User: How does a nanobody grip a site rich in aromatic rings, with polar backbone groups among them? The target is an SRPBCC domain-containing protein from Peribacillus, possibly just one domain of it.

Target: MMINMPHQIIINASPEKVYEAITTTEGFKGWWTTDAKADPQVGSIAEFGFYNRQAVFQMHIDQLVPGRLVEWTAQHNMPGWKGTKIRFELNSNENGATIVNFNHSGLSLWRVHMR

Starting nanobody: QVQLQESGGGLVQAGGSLRLSCAASGGTFDINAMAWFRQAPGKAREFAAGIDHMLEVTDYEDSVKGRFTISRDNAKNTMYLQMNSLKPEDTAVYYCAALRSLLPRDIRDSDFADYWGKGTQVTVSS

The predicted pose of the binder on its target:
């Protein structure tokens, strides 16, 4: 059984700034990990290292719509992650902040419970 | 809102052992990493050991590697630090830290920790 992990976040920045933060090397280094390599181009592989590269995430860039959509497919071989999709949908609210609808889909319920 | 409560600190002779516990409560279902930091008198707070459930990593500062063992009981939302072969330089206040994130972050960087406990004193006498 595959499950959907949706979440909504409000960020006090424009959708264009949020998009930059979640698509570029310098963006990711500012909020996620300093061991980041990303090129905002469909078909590229973004890479993120953690704990002195004891864990490395690799994400295929599936879709990019500037200021609106970023979608990845996980490539890294972590139980339950490979082949799952991560999707960020961005919309502005009335105050110019960004509503981020995050969804991680395709997770196996069996693999989520192995921990 | 998540609350972290440390216990198990105390006074111990050099060479002895202590087991620290950190119980997490208050909406803990998406905490993906927890860590112990320690602060010796007059020094900056430093990472000691961490456990990341999402990434399947346990990690240790070099000075405690082989002597300390971190573990987590997810059913109880409790993290433990078994501290063996204690030395006077292990004397510090030990703080529990937790990270709630949809994506992994490296909890070794204290700036990424979302929640902190109040700390428990460990004193190792020579």
């Amino acid at each position: 059984m595959m499950i959907n992990m949706p979440h909504q976040i409000i960020i006090n920045a424009s959708p264009e700034k949020v998009y930059e933060a979640i698509t570029t090397t310098e963006g990711f280094k500012g909020w996620w990990t300093t061991d980041a390599k990303a090129d905002p181009q469909v078909g590229s592989i973004a890479e993120f290292g953690f704990y002195n590269r004891q864990a490395v995430f690799q994400m295929h860039i599936d879709q990019l719509v500037p200021g609106r959509l970023v979608e990845w497919t996980a490539q890294h071989n972590m139980p339950g992650w490979k082949g799952t999709k991560i999707r960020f949908e961005l919309n502005s609210n009335e105050n110019g902040a960004t509503i981020v609808n995050f969804n991680h889909s395709g997770l196996s319920l069996w693999r989520v419970h192995m921990r | 809102q998540v609350q972290l409560q440390e216990s198990g600190g105390g006074l111990v002779q050099a060479g002895g052992s202590l087991r620290l516990s950190c119980a997490a409560s208050g909406g803990t279902f998406d905490i993906n990493a927890m860590a112990w930091f320690r602060q010796a008198p007059g020094k900056a707070r430093e990472f000691a050991a961490g456990i990341d459930h999402m990434l399947e990593v346990t990690d240790y500062e070099d000075s405690v590697k082989g002597r300390f063992t971190i573990s987590r009981d997810n059913a109880k939302n409790t993290m433990y630090l078994q501290m063996n072969s204690l030395k006077p330089e292990d004397t510090a206040v030990y703080y529990c830290a937790a990270l709630r994130s949809l994506l992994p972050r490296d909890i070794r960087d204290s700036d990424f920790a979302d929640y902190w406990g109040k700390g428990t004193q460990v004193t190792v006498s020579s």

Reply: It has to cover greasy surfaces without stranding their polar groups. The binder's CDR2 lies against target Tyr51 and nearby hydrophobic residues, while CDR3 reaches Trp31, Trp32, Phe102 and Tyr51 as well. All structures here are predicted, and every outcome is computed from them rather than measured. Numbering is sequential along each chain, not an antibody scheme.

User: How does valine in place of binder Ile107 compare with the starting design, our first baseline?

Reply: It matches it closely in predicted affinity. This CDR3 isoleucine rests against target Tyr51 and hydrogen-bonds to it through the backbone. Valine, one carbon shorter, keeps the packing, though the bond is absent here. The baseline stays.

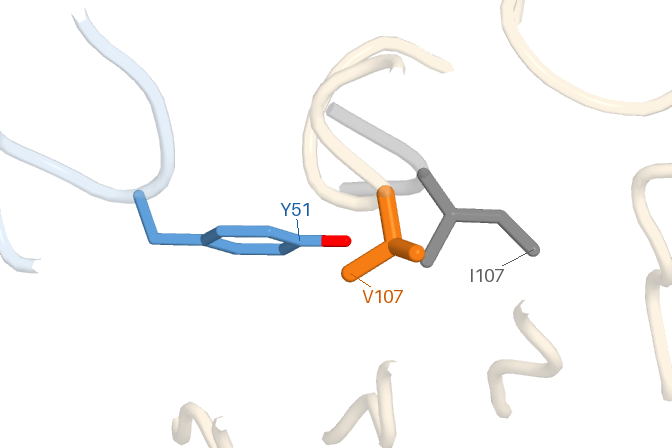
Valine (orange) in place of binder Ile107 (gray), beside target Tyr51 (blue). These views use one predicted model apiece and draw its polar contacts as dashes; a bond that most other predictions lack is treated as absent in the text.

User: Verdict on serine in place of His53 together with tyrosine in place of Arg105?

Reply: Beneficial in the prediction, and both carry forward. In CDR2, serine gives up histidine's contact with target Arg115. In CDR3, tyrosine keeps arginine's backbone bond to target Tyr51 and adds packing against Trp31 and Trp32, although binder Leu102 and Leu103 lose touch with target Phe102. A ring against two tryptophans is plausible chemistry, but this design cannot separate the two mutations.

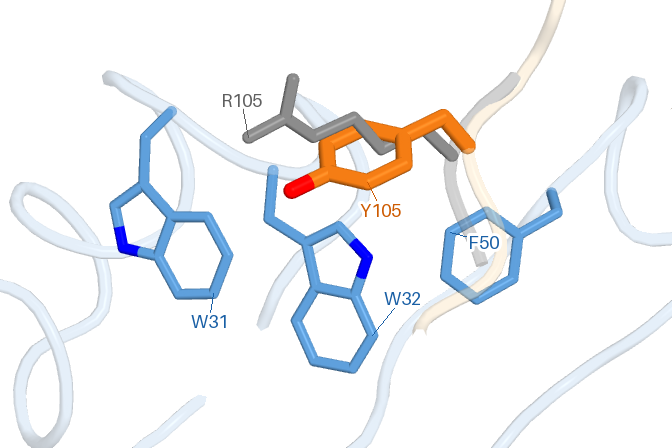
Tyrosine in place of binder Arg105, with target Trp31, Trp32 and Phe50.

User: Up, down or flat for asparagine in place of Phe112?

Reply: Up, as modelled, so it joins the baseline. This CDR3 phenylalanine only grazes target Trp31 and Trp32, and asparagine makes no lasting contact. Binder Asp59 also stops packing against target Tyr51. The contacts don't explain the gain.

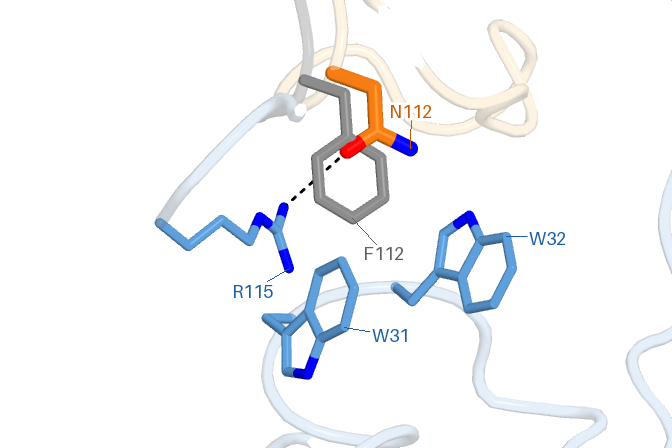
Asparagine in place of binder Phe112, with target Trp31, Trp32 and Arg115.

User: How does asparagine in place of Asp114 compare?

Reply: It is predicted to outperform the baseline, and is kept. Neither residue at this CDR3 position steadily touches the target. The mutation removes a negative charge while preserving shape, but no contact accounts for the benefit.

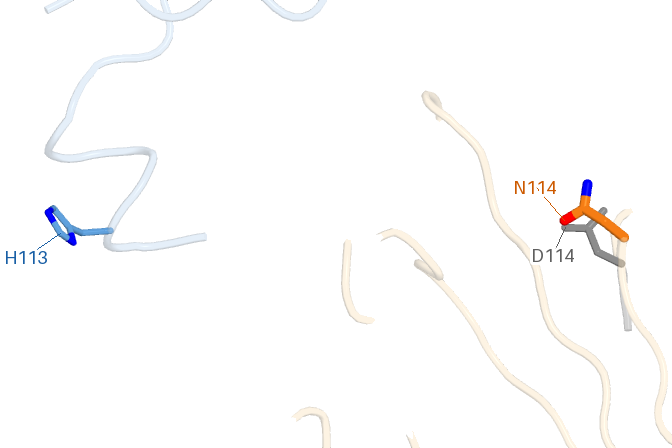
Asparagine in place of binder Asp114, with target His113.

User: Verdict on proline in place of Leu102?

Reply: Computed to be beneficial, and it carries forward. Proline sits against target His7 and Phe102, as leucine does, and binder Met54 in CDR2 gains contact with target Trp81. Proline restricts the backbone, so it may steady CDR3 while still offering a nonpolar surface.

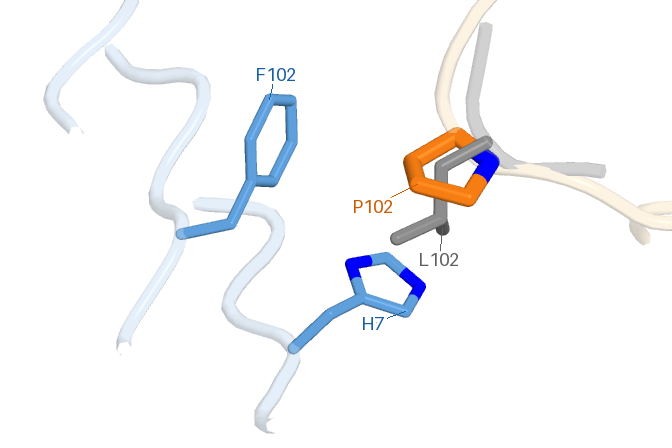
Proline in place of binder Leu102, with target His7 and Phe102.

User: Up, down or flat for aspartate in place of Tyr105?

Reply: Sharply down in the prediction. Tyrosine lies against target Trp31 and Trp32, whereas with aspartate the nanobody has no reliable placement at all. A short, charged side chain probably covers the tryptophans poorly and is costly to strip of water. Tyrosine stays.

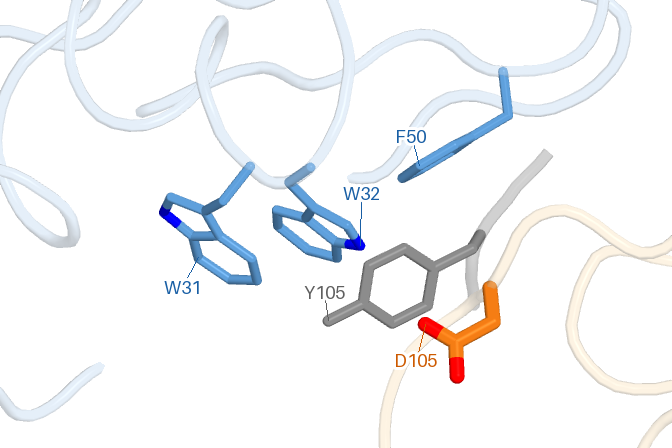
Aspartate in place of binder Tyr105, with target Trp31, Trp32 and Phe50.

User: How does valine in place of Leu55 compare?

Reply: Its expected affinity is about level with the baseline. This CDR2 leucine nestles among target Phe50, Tyr51, Ala55, Phe57 and Met78. Valine reaches all but Phe50, suggesting that the patch tolerates a smaller hydrophobic residue. Leucine is retained.

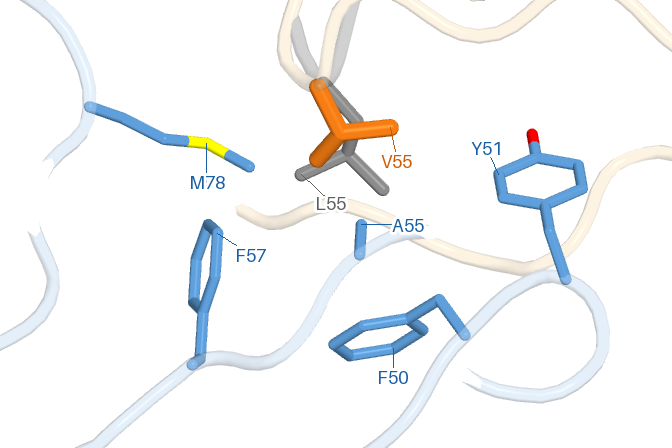
Valine in place of binder Leu55, with target Phe50, Tyr51, Ala55, Phe57 and Met78.

User: Verdict on glutamate in place of Asp52?

Reply: Detrimental, as modelled, so aspartate stays. Both acids hydrogen-bond to target Tyr51 from CDR2 and pack against it, so the contacts alone don't explain the loss. Glutamate's extra carbon may make the same bond harder to arrange.

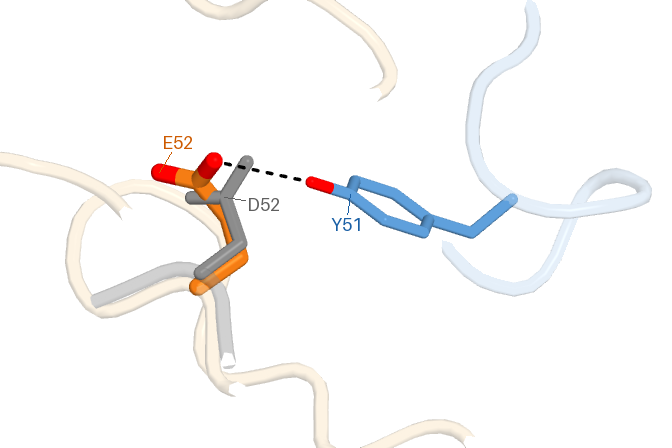
Glutamate in place of binder Asp52, with target Tyr51.

User: Up, down or flat for serine in place of Asp30?

Reply: Flat, by prediction. This CDR1 position has no persistent contact with the target either way, which may be why losing its charge matters little. The baseline is unchanged.

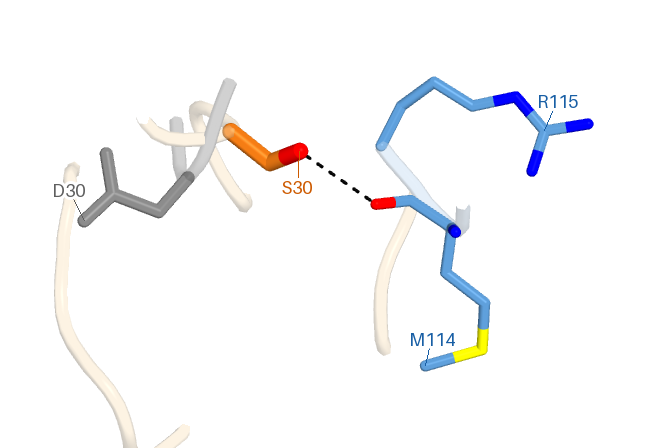
Serine in place of binder Asp30, with target Met114 and Arg115.

User: How do valines in place of both Leu55 and Ile107 compare?

Reply: Together they closely match the baseline's computed affinity, and are not adopted. Binder Val55 again misses target Phe50 but keeps the rest of the patch. Val107 keeps both the packing and, this time, the backbone bond to target Tyr51, so that bond does not require isoleucine.

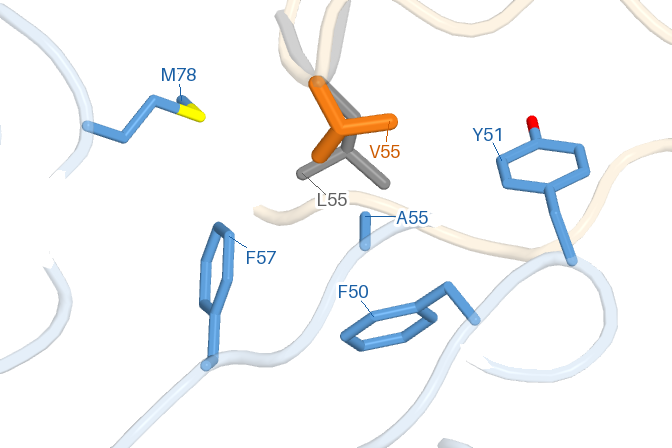
Valine in place of binder Leu55, with target Phe50, Tyr51, Ala55, Phe57 and Met78.

User: Verdict on isoleucine in place of Thr58 with valine in place of Ile107?

Reply: Predicted to be neutral, and neither is kept. Threonine and isoleucine alike only brush target Gln54 from CDR2, so the added hydrophobic surface seems to find little to cover. Valine preserves the packing and backbone bond with target Tyr51.

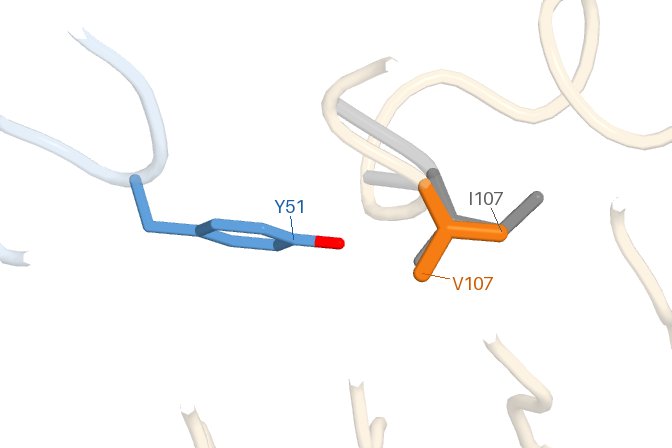
Valine in place of binder Ile107, with target Tyr51.

User: Up, down or flat for arginine in place of Tyr105?

Reply: Down, as computed. Arginine keeps the backbone bond to target Tyr51 and hydrogen-bonds to the backbone of Trp31, but the packing on both tryptophans goes. Binder Asp106 also loses its bond to the target Tyr51 backbone. Because Ser53 remains, this reversal shows that tyrosine itself helps in the current baseline, which keeps it.

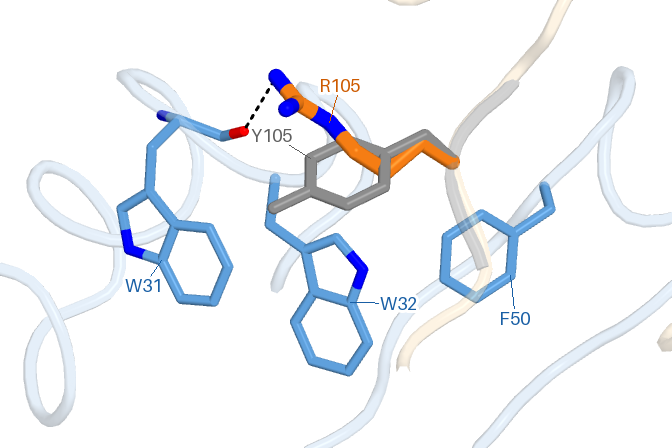
Arginine in place of binder Tyr105, with target Trp31, Trp32 and Phe50.

User: How does valine in place of Pro104 compare?

Reply: It falls far short of the baseline in the prediction. This CDR3 proline fits against target Trp32, Phe50 and Phe57, and its backbone hydrogen-bonds to Trp32. With valine, no dependable binding arrangement emerges. Both are nonpolar, so proline's ring shape and backbone constraint are probably what count. Proline stays.

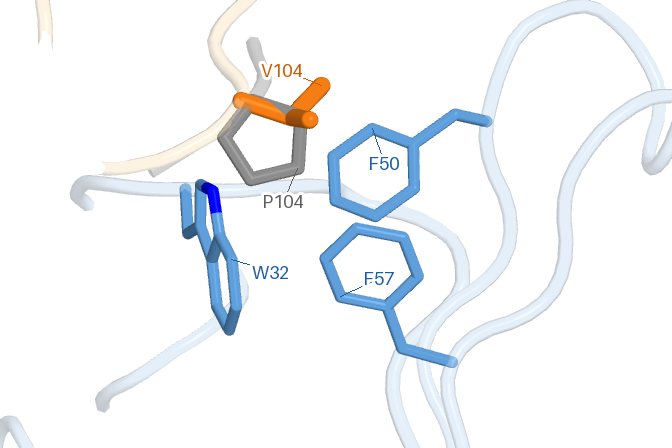
Valine in place of binder Pro104, with target Trp32, Phe50 and Phe57.

User: Verdict on methionine in place of Tyr105?

Reply: Detrimental to predicted binding, so it is dropped. Methionine keeps target Trp31 and the backbone bond to Tyr51 but misses Trp32. Binder Asp106 loses its bond and packing with target Tyr51, and binder Arg108 its bond to target Asn52. Alongside aspartate and arginine, this suggests that the position needs a broad ring spanning both tryptophans, which may also steady its neighbours.

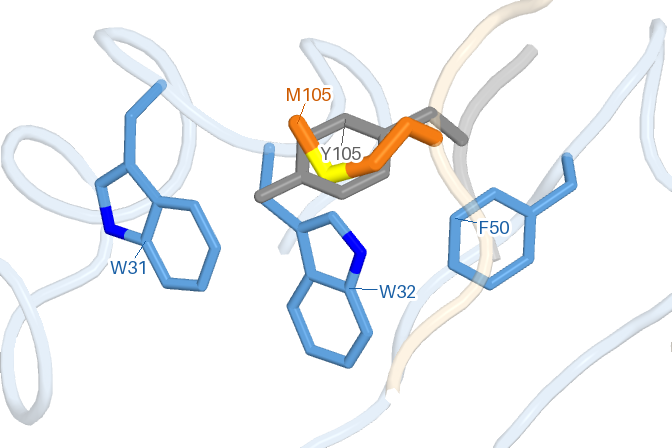
Methionine in place of binder Tyr105, with target Trp31, Trp32 and Phe50.

User: Up, down or flat for aspartate in place of Glu56?

Reply: Flat, as modelled, leaving the baseline as it is. This CDR2 glutamate only skims target Pro79, and the shorter aspartate has no regular contact. So marginal a touch apparently contributes little.

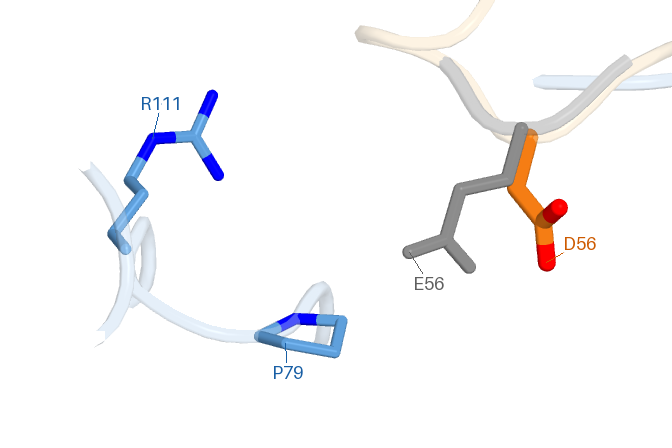
Aspartate in place of binder Glu56, with target Pro79 and Arg111.

User: Which design is best overall?

Reply: The one carrying Ser53, Pro102, Tyr105, Asn112 and Asn114. It is predicted to bind far better than the starting nanobody, with a confidently modelled interface.

Final design: QVQLQESGGGLVQAGGSLRLSCAASGGTFDINAMAWFRQAPGKAREFAAGIDSMLEVTDYEDSVKGRFTISRDNAKNTMYLQMNSLKPEDTAVYYCAALRSPLPYDIRDSDNANYWGKGTQVTVSS

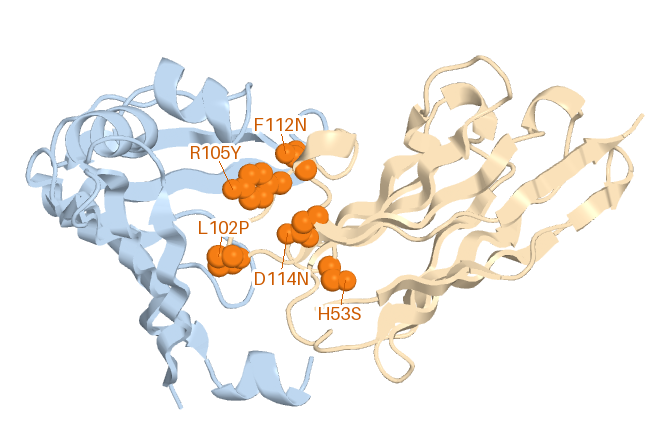
The whole final complex, with the target pale blue, the binder pale orange and side chains that differ from the start as orange spheres.

User: What does this target want from a binder?

Reply: The predictions favor a CDR3 shaped to its aromatic residues: proline at binder position 104 against target Trp32, Phe50 and Phe57, tyrosine at 105 across Trp31 and Trp32, and proline at 102 beside His7 and Phe102. Binder Leu103 adds hydrophobic cover, though no mutation tests it.

Target Tyr51 is the other hub, hydrogen-bonded by binder Asp52, Asp106 and the backbone at 105 and 107. Position 52 prefers the shorter acid, while 55 and 107 take their original aliphatic residues or valine about equally. Asparagine is favored at 112 and 114, for reasons the contacts leave open.

The predictions argue most strongly against aspartate at binder position 105 and valine at 104, and also against arginine or methionine at 105 and glutamate at 52.